The starting design was a 92-residue minibinder directed at a thioesterase from Shouchella. It laid its third strand along an exposed strand of the target, pairing backbone to backbone, while its first helix rested against a neighbouring target helix. All structures and outcomes described here came from a predictive model, and none was confirmed by experiment.

Target sequence: MKVPAYINEISAWEDSFTFFVPIKVRFSETDAFGHVNNTSAFIYFEHARLEFFESCGLMEDWAAISNDAIVVTADLQCNYVAQIQYGDTLQVGVKVDKIGHSSLDIHYVAKRNTDICLTGRGTVVQVDKQTGKALPFSEKVLAKLACKKTT

Starting binder sequence: GKLYTIQEVLNDIFAALADAVAQADNLGVSPDDYSDFVNDVLEELLGSVKFPISDDYYVQVEVKVKVEFDKKGNITSITIRIKWIFIPKPKN

Predicted complex (target, then binder):
């Protein structure tokens, strides 16, 4: 496979993931040929990302109506390495690769058994929901991220 | 006000992608031109979306998409860039 620019070395990168969400591919997520449509890949990443944030206790900081901060997606990328079919069970890994002042660079892998099917990345940015301006992470949020960060 | 979700962005992108691929296939676009054709159509079909986020602001979303293909015409990557613009509503 051609290694995407955001992956320095594929074996070490793959081994760095410690948080995984199992996702069973459903028939409604496939095209007429039984292959998973391209939309489903980003939905798998989003689901796994939200589970990751929940495991860190971050959903209370970013989903609460009373908070002034929200997290928005600035970019997403998916690389399609192997076809995924109805009936496959995927392990979708999530890690924070870089923590900026108000942003996270998040990496994803979707594996069927030992085989990489998808790789991905995306940047999320914490913003003030009234102005849309970038809002630096609080010490509370940074502490939650530090417990789950891998290098 | 309704928050513009990543799901709505994805729905719009994949509807546009299906249309662009169908146009390329119906016109018999060559393998050498396929990627450029599809991406040009995608850029033409995709636009900005403007939602109110509060009584005081709209949110405008600008989306840019790049799709890469292998020599057989299979999609190898999709890159999505989203720009979020908060626009004050007019007073009165």
């Amino acid at each position: 496979m051609k290694v995407p620019a955001y992956i320095n070395e594929i074996s070490a990168w793959e081994d760095s993931f410690t948080f995984f969400v199992p996702i069973k591919v459903r028939f409604s997520e496939t095209d007429a040929f039984g292959h998973v449509n391209n939309t489903s890949a980003f939905i798998y990443f989003e689901h796994a990302r939200l589970e990751f944030f929940e495991s860190c206790g971050l959903m209370e900081d970013w989903a609460a109506i009373s908070n002034d901060a929200i997290v928005v997606t600035a970019d997403l990328q998916c690389n399609y390495v192997a076809q995924i079919q109805y009936g496959d069970t995927l392990q979708v890994g999530v890690k924070v690769d870089k923590i900026g002042h108000s942003s996270l660079d998040i990496h994803y892998v979707a594996k069927r058994n030992t085989d990489i099917c998808l790789t991905g990345r995306g940047t999320v940015v914490q913003v003030d929901k009234q102005t849309g301006k970038a809002l630096p992470f609080s010490e509370k949020v940074l502490a939650k991220l530090a417990c789950k960060k891998t290098t | 006000g309704k928050l513009y979700t990543i799901q709505e962005v994805l729905n719009d992108i994949f509807a546009a992608l299906a249309d662009a691929v169908a146009q390329a296939d119906n016109l018999g676009v060559s393998p050498d031109d396929y990627s450029d054709f599809v991406n040009d159509v995608l850029e033409e079909l995709l636009g900005s979306v403007k939602f109110p986020i509060s009584d005081d602001y709209y949110v405008q979303v600008e989306v840019k998409v790049k799709v890469e293909f292998d020599k057989k015409g299979n999609i190898t990557s999709i890159t999505i860039r989203i720009k979020w613009i908060f626009i004050p509503k007019p007073k009165n």

The pairing joined binder residues 76 to 82 with target residues Y80 to A74. Side chains from both the binder's strand and its helix converged on target F42, and the far end of the strand reached toward the target loop around T131. Each round modified the current lead, initially this design, and was compared with it.

Round 1 made the substitution T76I in the binder's third strand, where threonine had formed a backbone hydrogen bond with target Y80. By the model, binding was about as likely as before, and the lead was retained. Isoleucine kept the bond, as expected of a main-chain interaction and another β-branched residue suited to a strand.

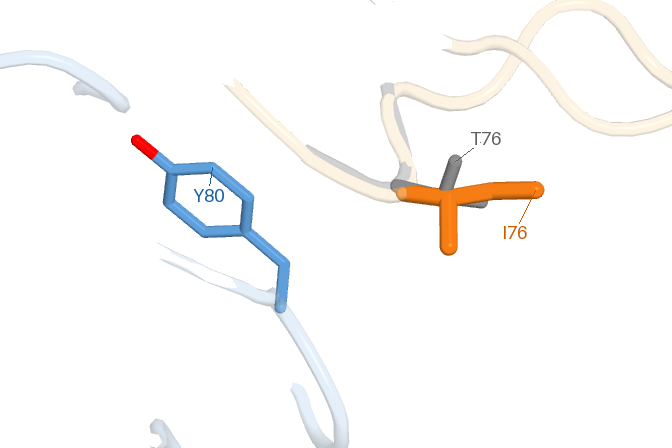
T76I beside target Y80, with the old side chain in gray, the new one in orange and the target in blue. In every panel, a dashed line is a polar contact in that particular model; the discussion ignores those that don't recur across predictions.

Round 2 tested W84L, further along that strand. The tryptophan had packed against target V72 and hydrogen-bonded to the backbone of T73. The model judged the variant less likely to bind, and it was dropped. Leucine still touched V72 but had no counterpart to the indole NH, so the missing hydrogen bond and smaller surface probably explained the decline.

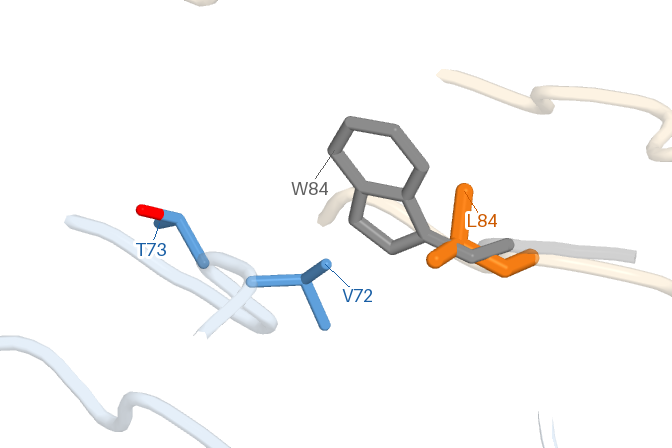
W84L with target V72 and T73.

Round 3 combined F14L, I53D and F86E. Binder F14, in the first helix, had lain against target N38, T39 and F42, and F86 against T131 and G132, while I53 had no stable contact. Predicted binding became less likely, so the lead stood. The binder shifted, L14 retained only T39, and neither acidic residue engaged the target. Losing aromatic packing at both ends of the interface was a plausible cause, although the effects could not be separated.

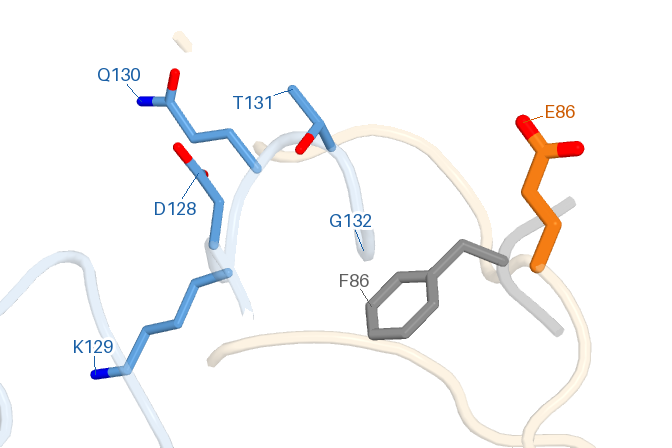
F86E near the target loop from D128 to G132.

In round 4, L10Y, Y57V and I82Q replaced binder residues that had packed on target F42, Q130 and T73, respectively. The model saw little difference, and none was adopted. Each replacement kept its partner, Q82 preserved the backbone bond to target A74, and binder I53 and R81 gained contacts with K129 and D75. These sites appeared to tolerate some variety, unless gains and losses had cancelled.

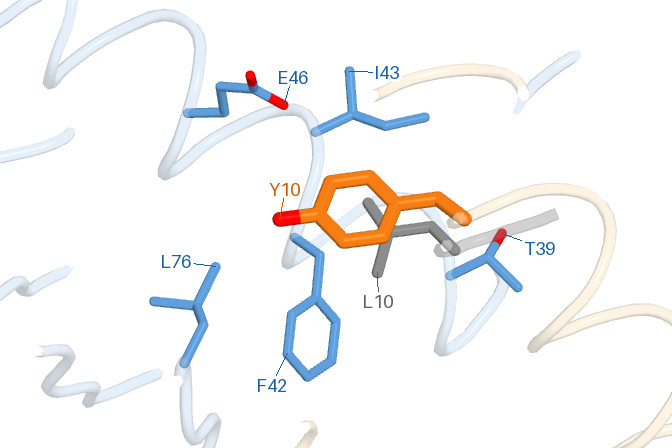
L10Y among target T39, F42, I43, E46 and L76.

Round 5 introduced L10K, F14A and I78S. All three original residues had touched target F42; F14 had also met N38 and T39, and I78 had met Y80. This variant was less likely to bind, by the model, and was set aside. Binder K10 moved to target I43, and A14 only grazed T39. S78 kept F42 and its backbone bond to C78, and hydrogen-bonded to Y80, but this and other new contacts apparently did not repay the loss of hydrophobic bulk.

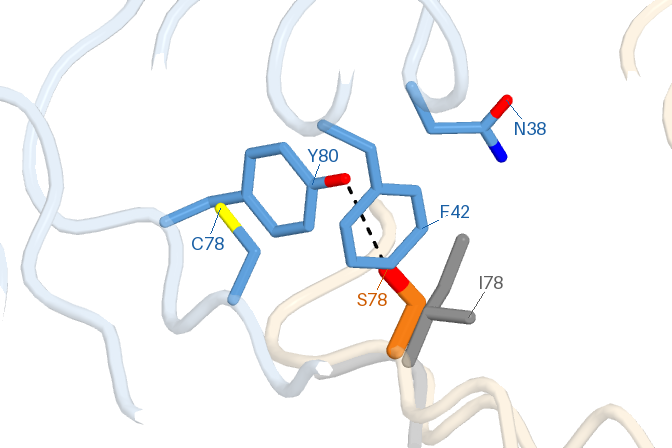
I78S with target N38, F42, C78 and Y80.

Round 6 brought together T76I, I78M and R81K in the third strand. Binder T76 had bonded to the backbone of target Y80, I78 had packed on F42 and Y80, and R81 had brushed A74 and D75. The model rated this design more likely to bind, and it became the current lead with all three substitutions. M78 kept the earlier contacts and extended to target T39, which binder I13 now touched too. Because T76I alone had been neutral and K81 remained peripheral, methionine's longer reach was the likeliest explanation, though this round did not isolate it.

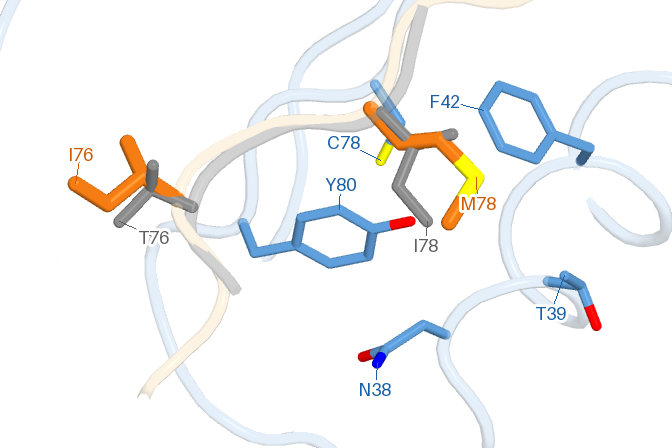
I78M and T76I with target N38, T39, F42, C78 and Y80.

The substitutions in round 7 were L17V, T79I and F86Y. Binder L17 had lightly touched target N38, and T79 had skimmed L76 and Q77, whereas F86 packed on I70, V127, T131 and G132. The predicted chance of binding hardly moved, leaving the lead in place. V17 lost contact and I79 settled on target Q77. Y86 gave up I70 and V127 for K129 and Q130, hydrogen-bonding to the K129 backbone, which may have been an even trade of nonpolar for polar contact.

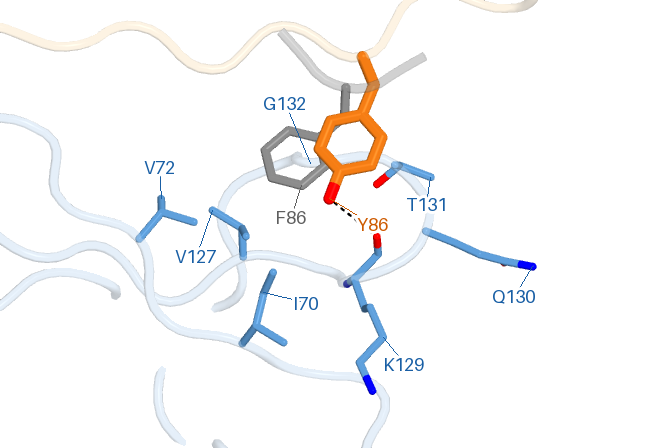
F86Y with target I70, V72, V127 and the loop from K129 to G132.

Round 8 applied I13L, I80V and I82D. Binder I13 had rested on target T39, I80 had packed on F42 and paired with the L76 backbone, and I82 had paired with A74. Binding was less likely in the model, and the variant was discarded. All these contacts survived, so they did not explain the result. Aspartate was one suspect, since it favors strands poorly and is costly to shield from water.

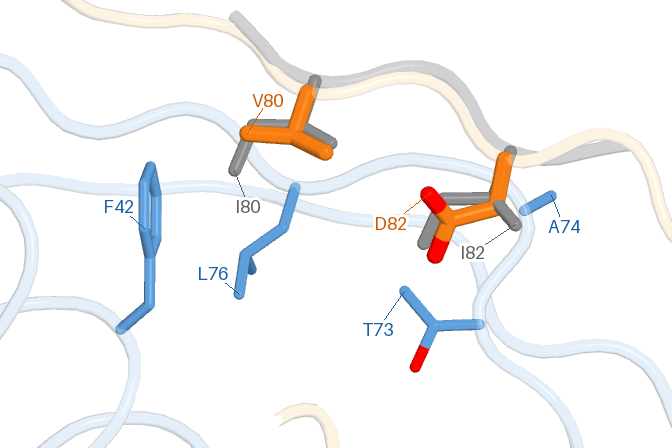
I80V and I82D with target F42, T73, A74 and L76.

Round 9 tried I80V with G1S and T79I. Binder I80 had lain on target F42, while G1 had only faint contact with A63, as had T79 with L76 and Q77. The model scarcely distinguished this variant from the lead, which was kept. V80 still met F42, I79 packed on Q77, and S1 lay clear of the target. Valine's acceptability here suggested that I82D or I13L lay behind the previous decline.

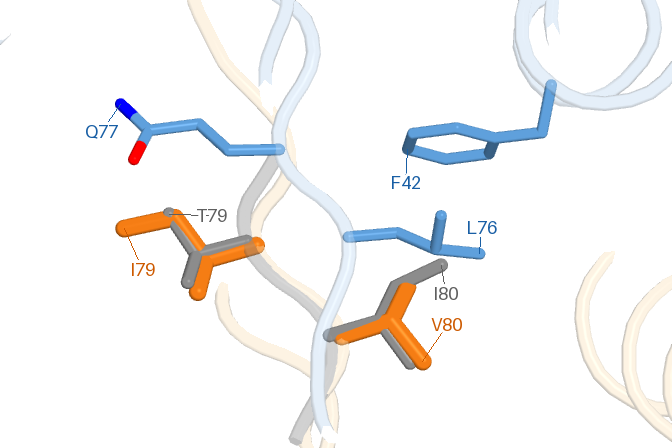
I80V and T79I with target F42, L76 and Q77.

Round 10 changed only binder L10, a helix residue packed on target F42, through L10Q. The model found binding less likely, and leucine was retained. Like lysine earlier, glutamine left F42 for I43, while binder I6 gained contact with F42. As tyrosine had stayed on F42 without evident cost, the position seemed to prefer a substantial nonpolar surface to a flexible, polar-tipped chain.

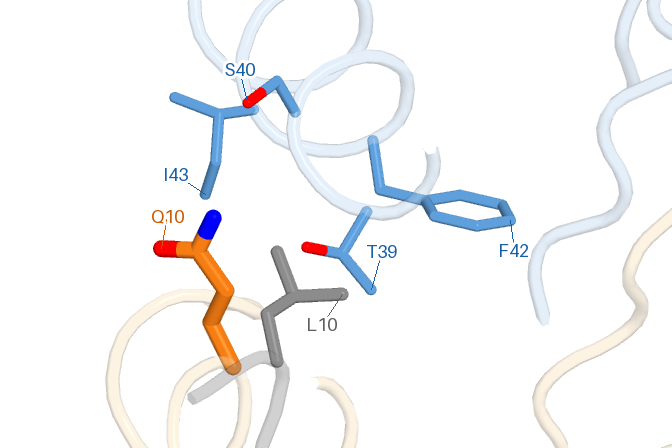
L10Q with target T39, S40, F42 and I43.

Round 11 examined E68L in the binder's second strand, where glutamate had no persistent target contact. The modelled likelihood of binding was essentially unchanged, as was the lead. Leucine also made no lasting contact, so its hydrophobicity presumably had nothing to act on.

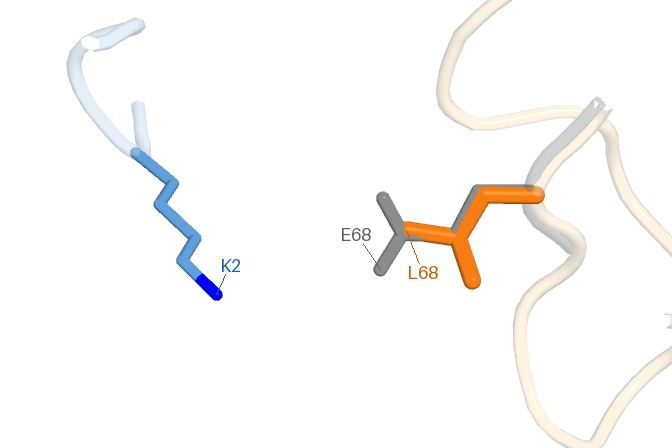
E68L and target K2.

Round 12 comprised Q7H, Y57L and I80R. Binder Q7 had packed on target I43, Y57 on K129 and Q130, and I80 on F42. The design was far less likely to bind, according to the model, and was rejected. H7 only just reached I43, and L57 lost the loop. R80 kept F42 and formed a salt bridge with target E46, but that pairing may not have covered the cost of placing a charge in a hydrophobic cluster. The other substitutions could also have contributed.

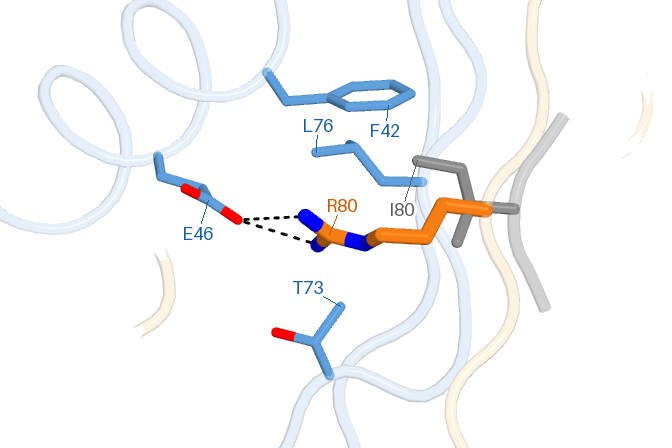
I80R with target F42, E46, T73 and L76.

In round 13, the binder received D56T, S77D and T79H. S77 had packed on target N79, while D56 had slight contact with Q130, and T79 with L76 and Q77. The model left the prospect of binding much the same, and nothing was carried forward. T56 stayed marginal, but D77 hydrogen-bonded to target Q77 and N79, and H79 to D75. On this polar face of the paired strands, such bonds probably just replaced bonds to water.

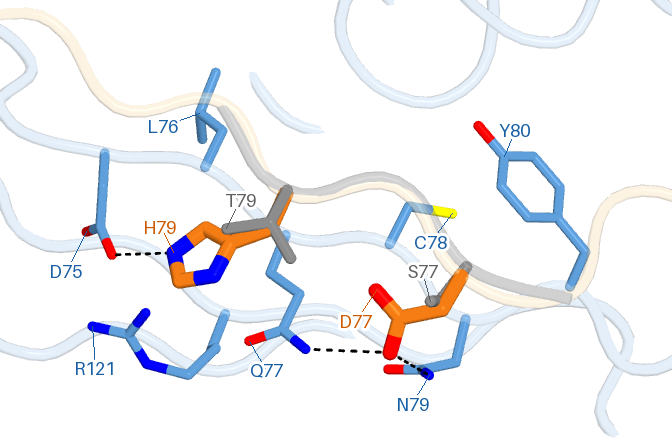
S77D and T79H beside target D75 to Y80 and R121.

Round 14 made P88T at the end of the binder's third strand, where proline had grazed target Q130. Binding was predicted to be about equally likely, and the lead remained. Threonine made no consistent contact, suggesting that the position lay outside the working interface.

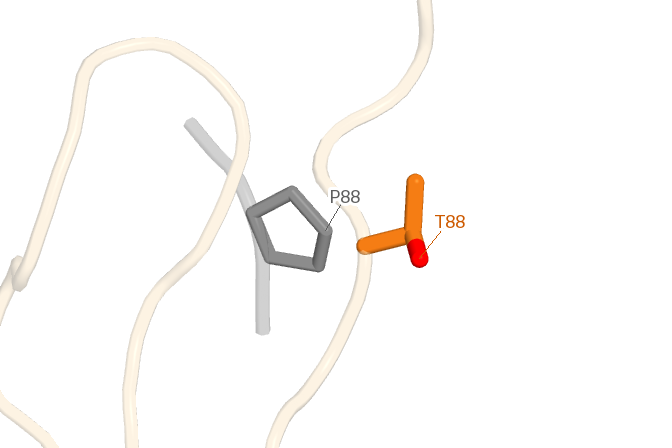
P88T, with the old binder laid onto the new pose and no target residue near enough to draw.

Round 15 tested I80M, replacing the binder isoleucine that packed on target F42 and paired with L76. By the model, the variant was far more likely to bind, and it became the current lead. Methionine kept the same partners, but the binder shifted. In its first helix, I6 gained target I70 and V72, and Q7 gained L50, while L10 left F42 and I13 left T39. A longer, unbranched side chain may have let the helix settle more favorably, a change that neither the shorter valine nor the charged arginine had produced.

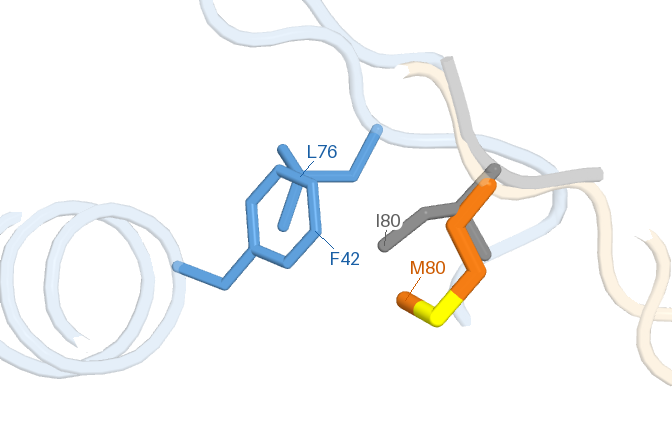
I80M with target F42 and L76.

Round 16 introduced M78L, where the binder's methionine had spanned target T39, F42 and Y80. This made binding far less likely in the model, and methionine was kept. Leucine held F42, Y80 and the backbone bond to C78 but, like the original isoleucine, fell short of T39. Hydrophobicity alone thus seemed insufficient, and reach and flexibility probably mattered too.

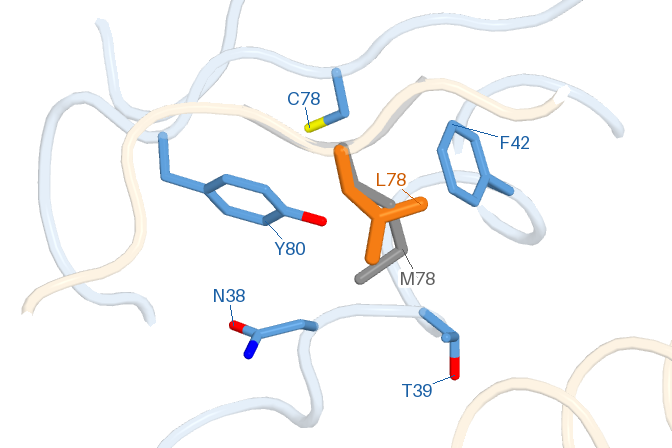
M78L with target N38, T39, F42, C78 and Y80.

Round 17 combined S48E, M78I and M80I. Binder S48, in a loop, had no stable contact, while both methionines had packed on target F42, and M78 also on T39 and Y80. The model ranked this variant far less likely to bind, so the lead was unchanged. E48 stayed clear of the target, I78 missed T39, and the binder shifted, losing the helix contacts with I70, V72 and L50. This reversal supported the inference that the methionines sustained the favored arrangement.

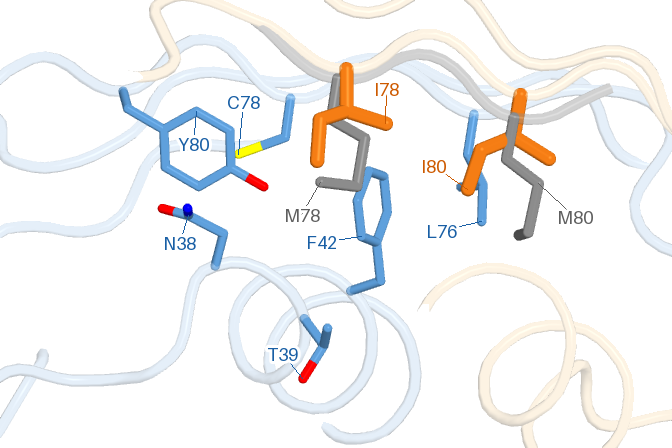
M78I and M80I with target N38, T39, F42, L76, C78 and Y80.

The best design overall was that of round 15, carrying T76I, I78M, I80M and R81K. It had a confidently predicted interface and was far more likely to bind than the starting design, by the model.

Final binder sequence: GKLYTIQEVLNDIFAALADAVAQADNLGVSPDDYSDFVNDVLEELLGSVKFPISDDYYVQVEVKVKVEFDKKGNIISMTMKIKWIFIPKPKN

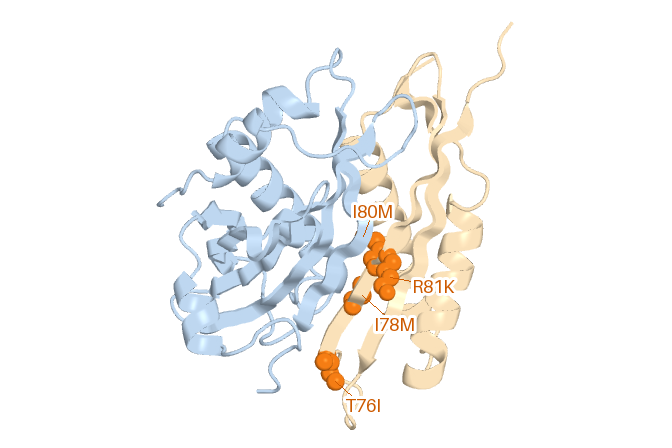
The final complex, with the target in pale blue, the binder in pale orange and the side chains that differ from the start as orange spheres.

Taken together, the predictions favored a binder strand paired with target A74 to Y80, with hydrophobic side chains gathered around target F42. Binder positions 78 and 80 were best served by long, flexible, uncharged methionines, the former reaching target T39. The model also favored tryptophan at 84, bonded to the T73 backbone, and a largely nonpolar residue at 10. Aromatic residues at 14 and 86 appeared worth keeping, although neither was tested alone. Changes at binder 68 and 88, and extra hydrogen bonds from 77 and 79, brought no predicted gain. The predictions argued against shorter, branched replacements for either methionine and, more tentatively, against small or charged residues around F42 and aspartate at binder position 82.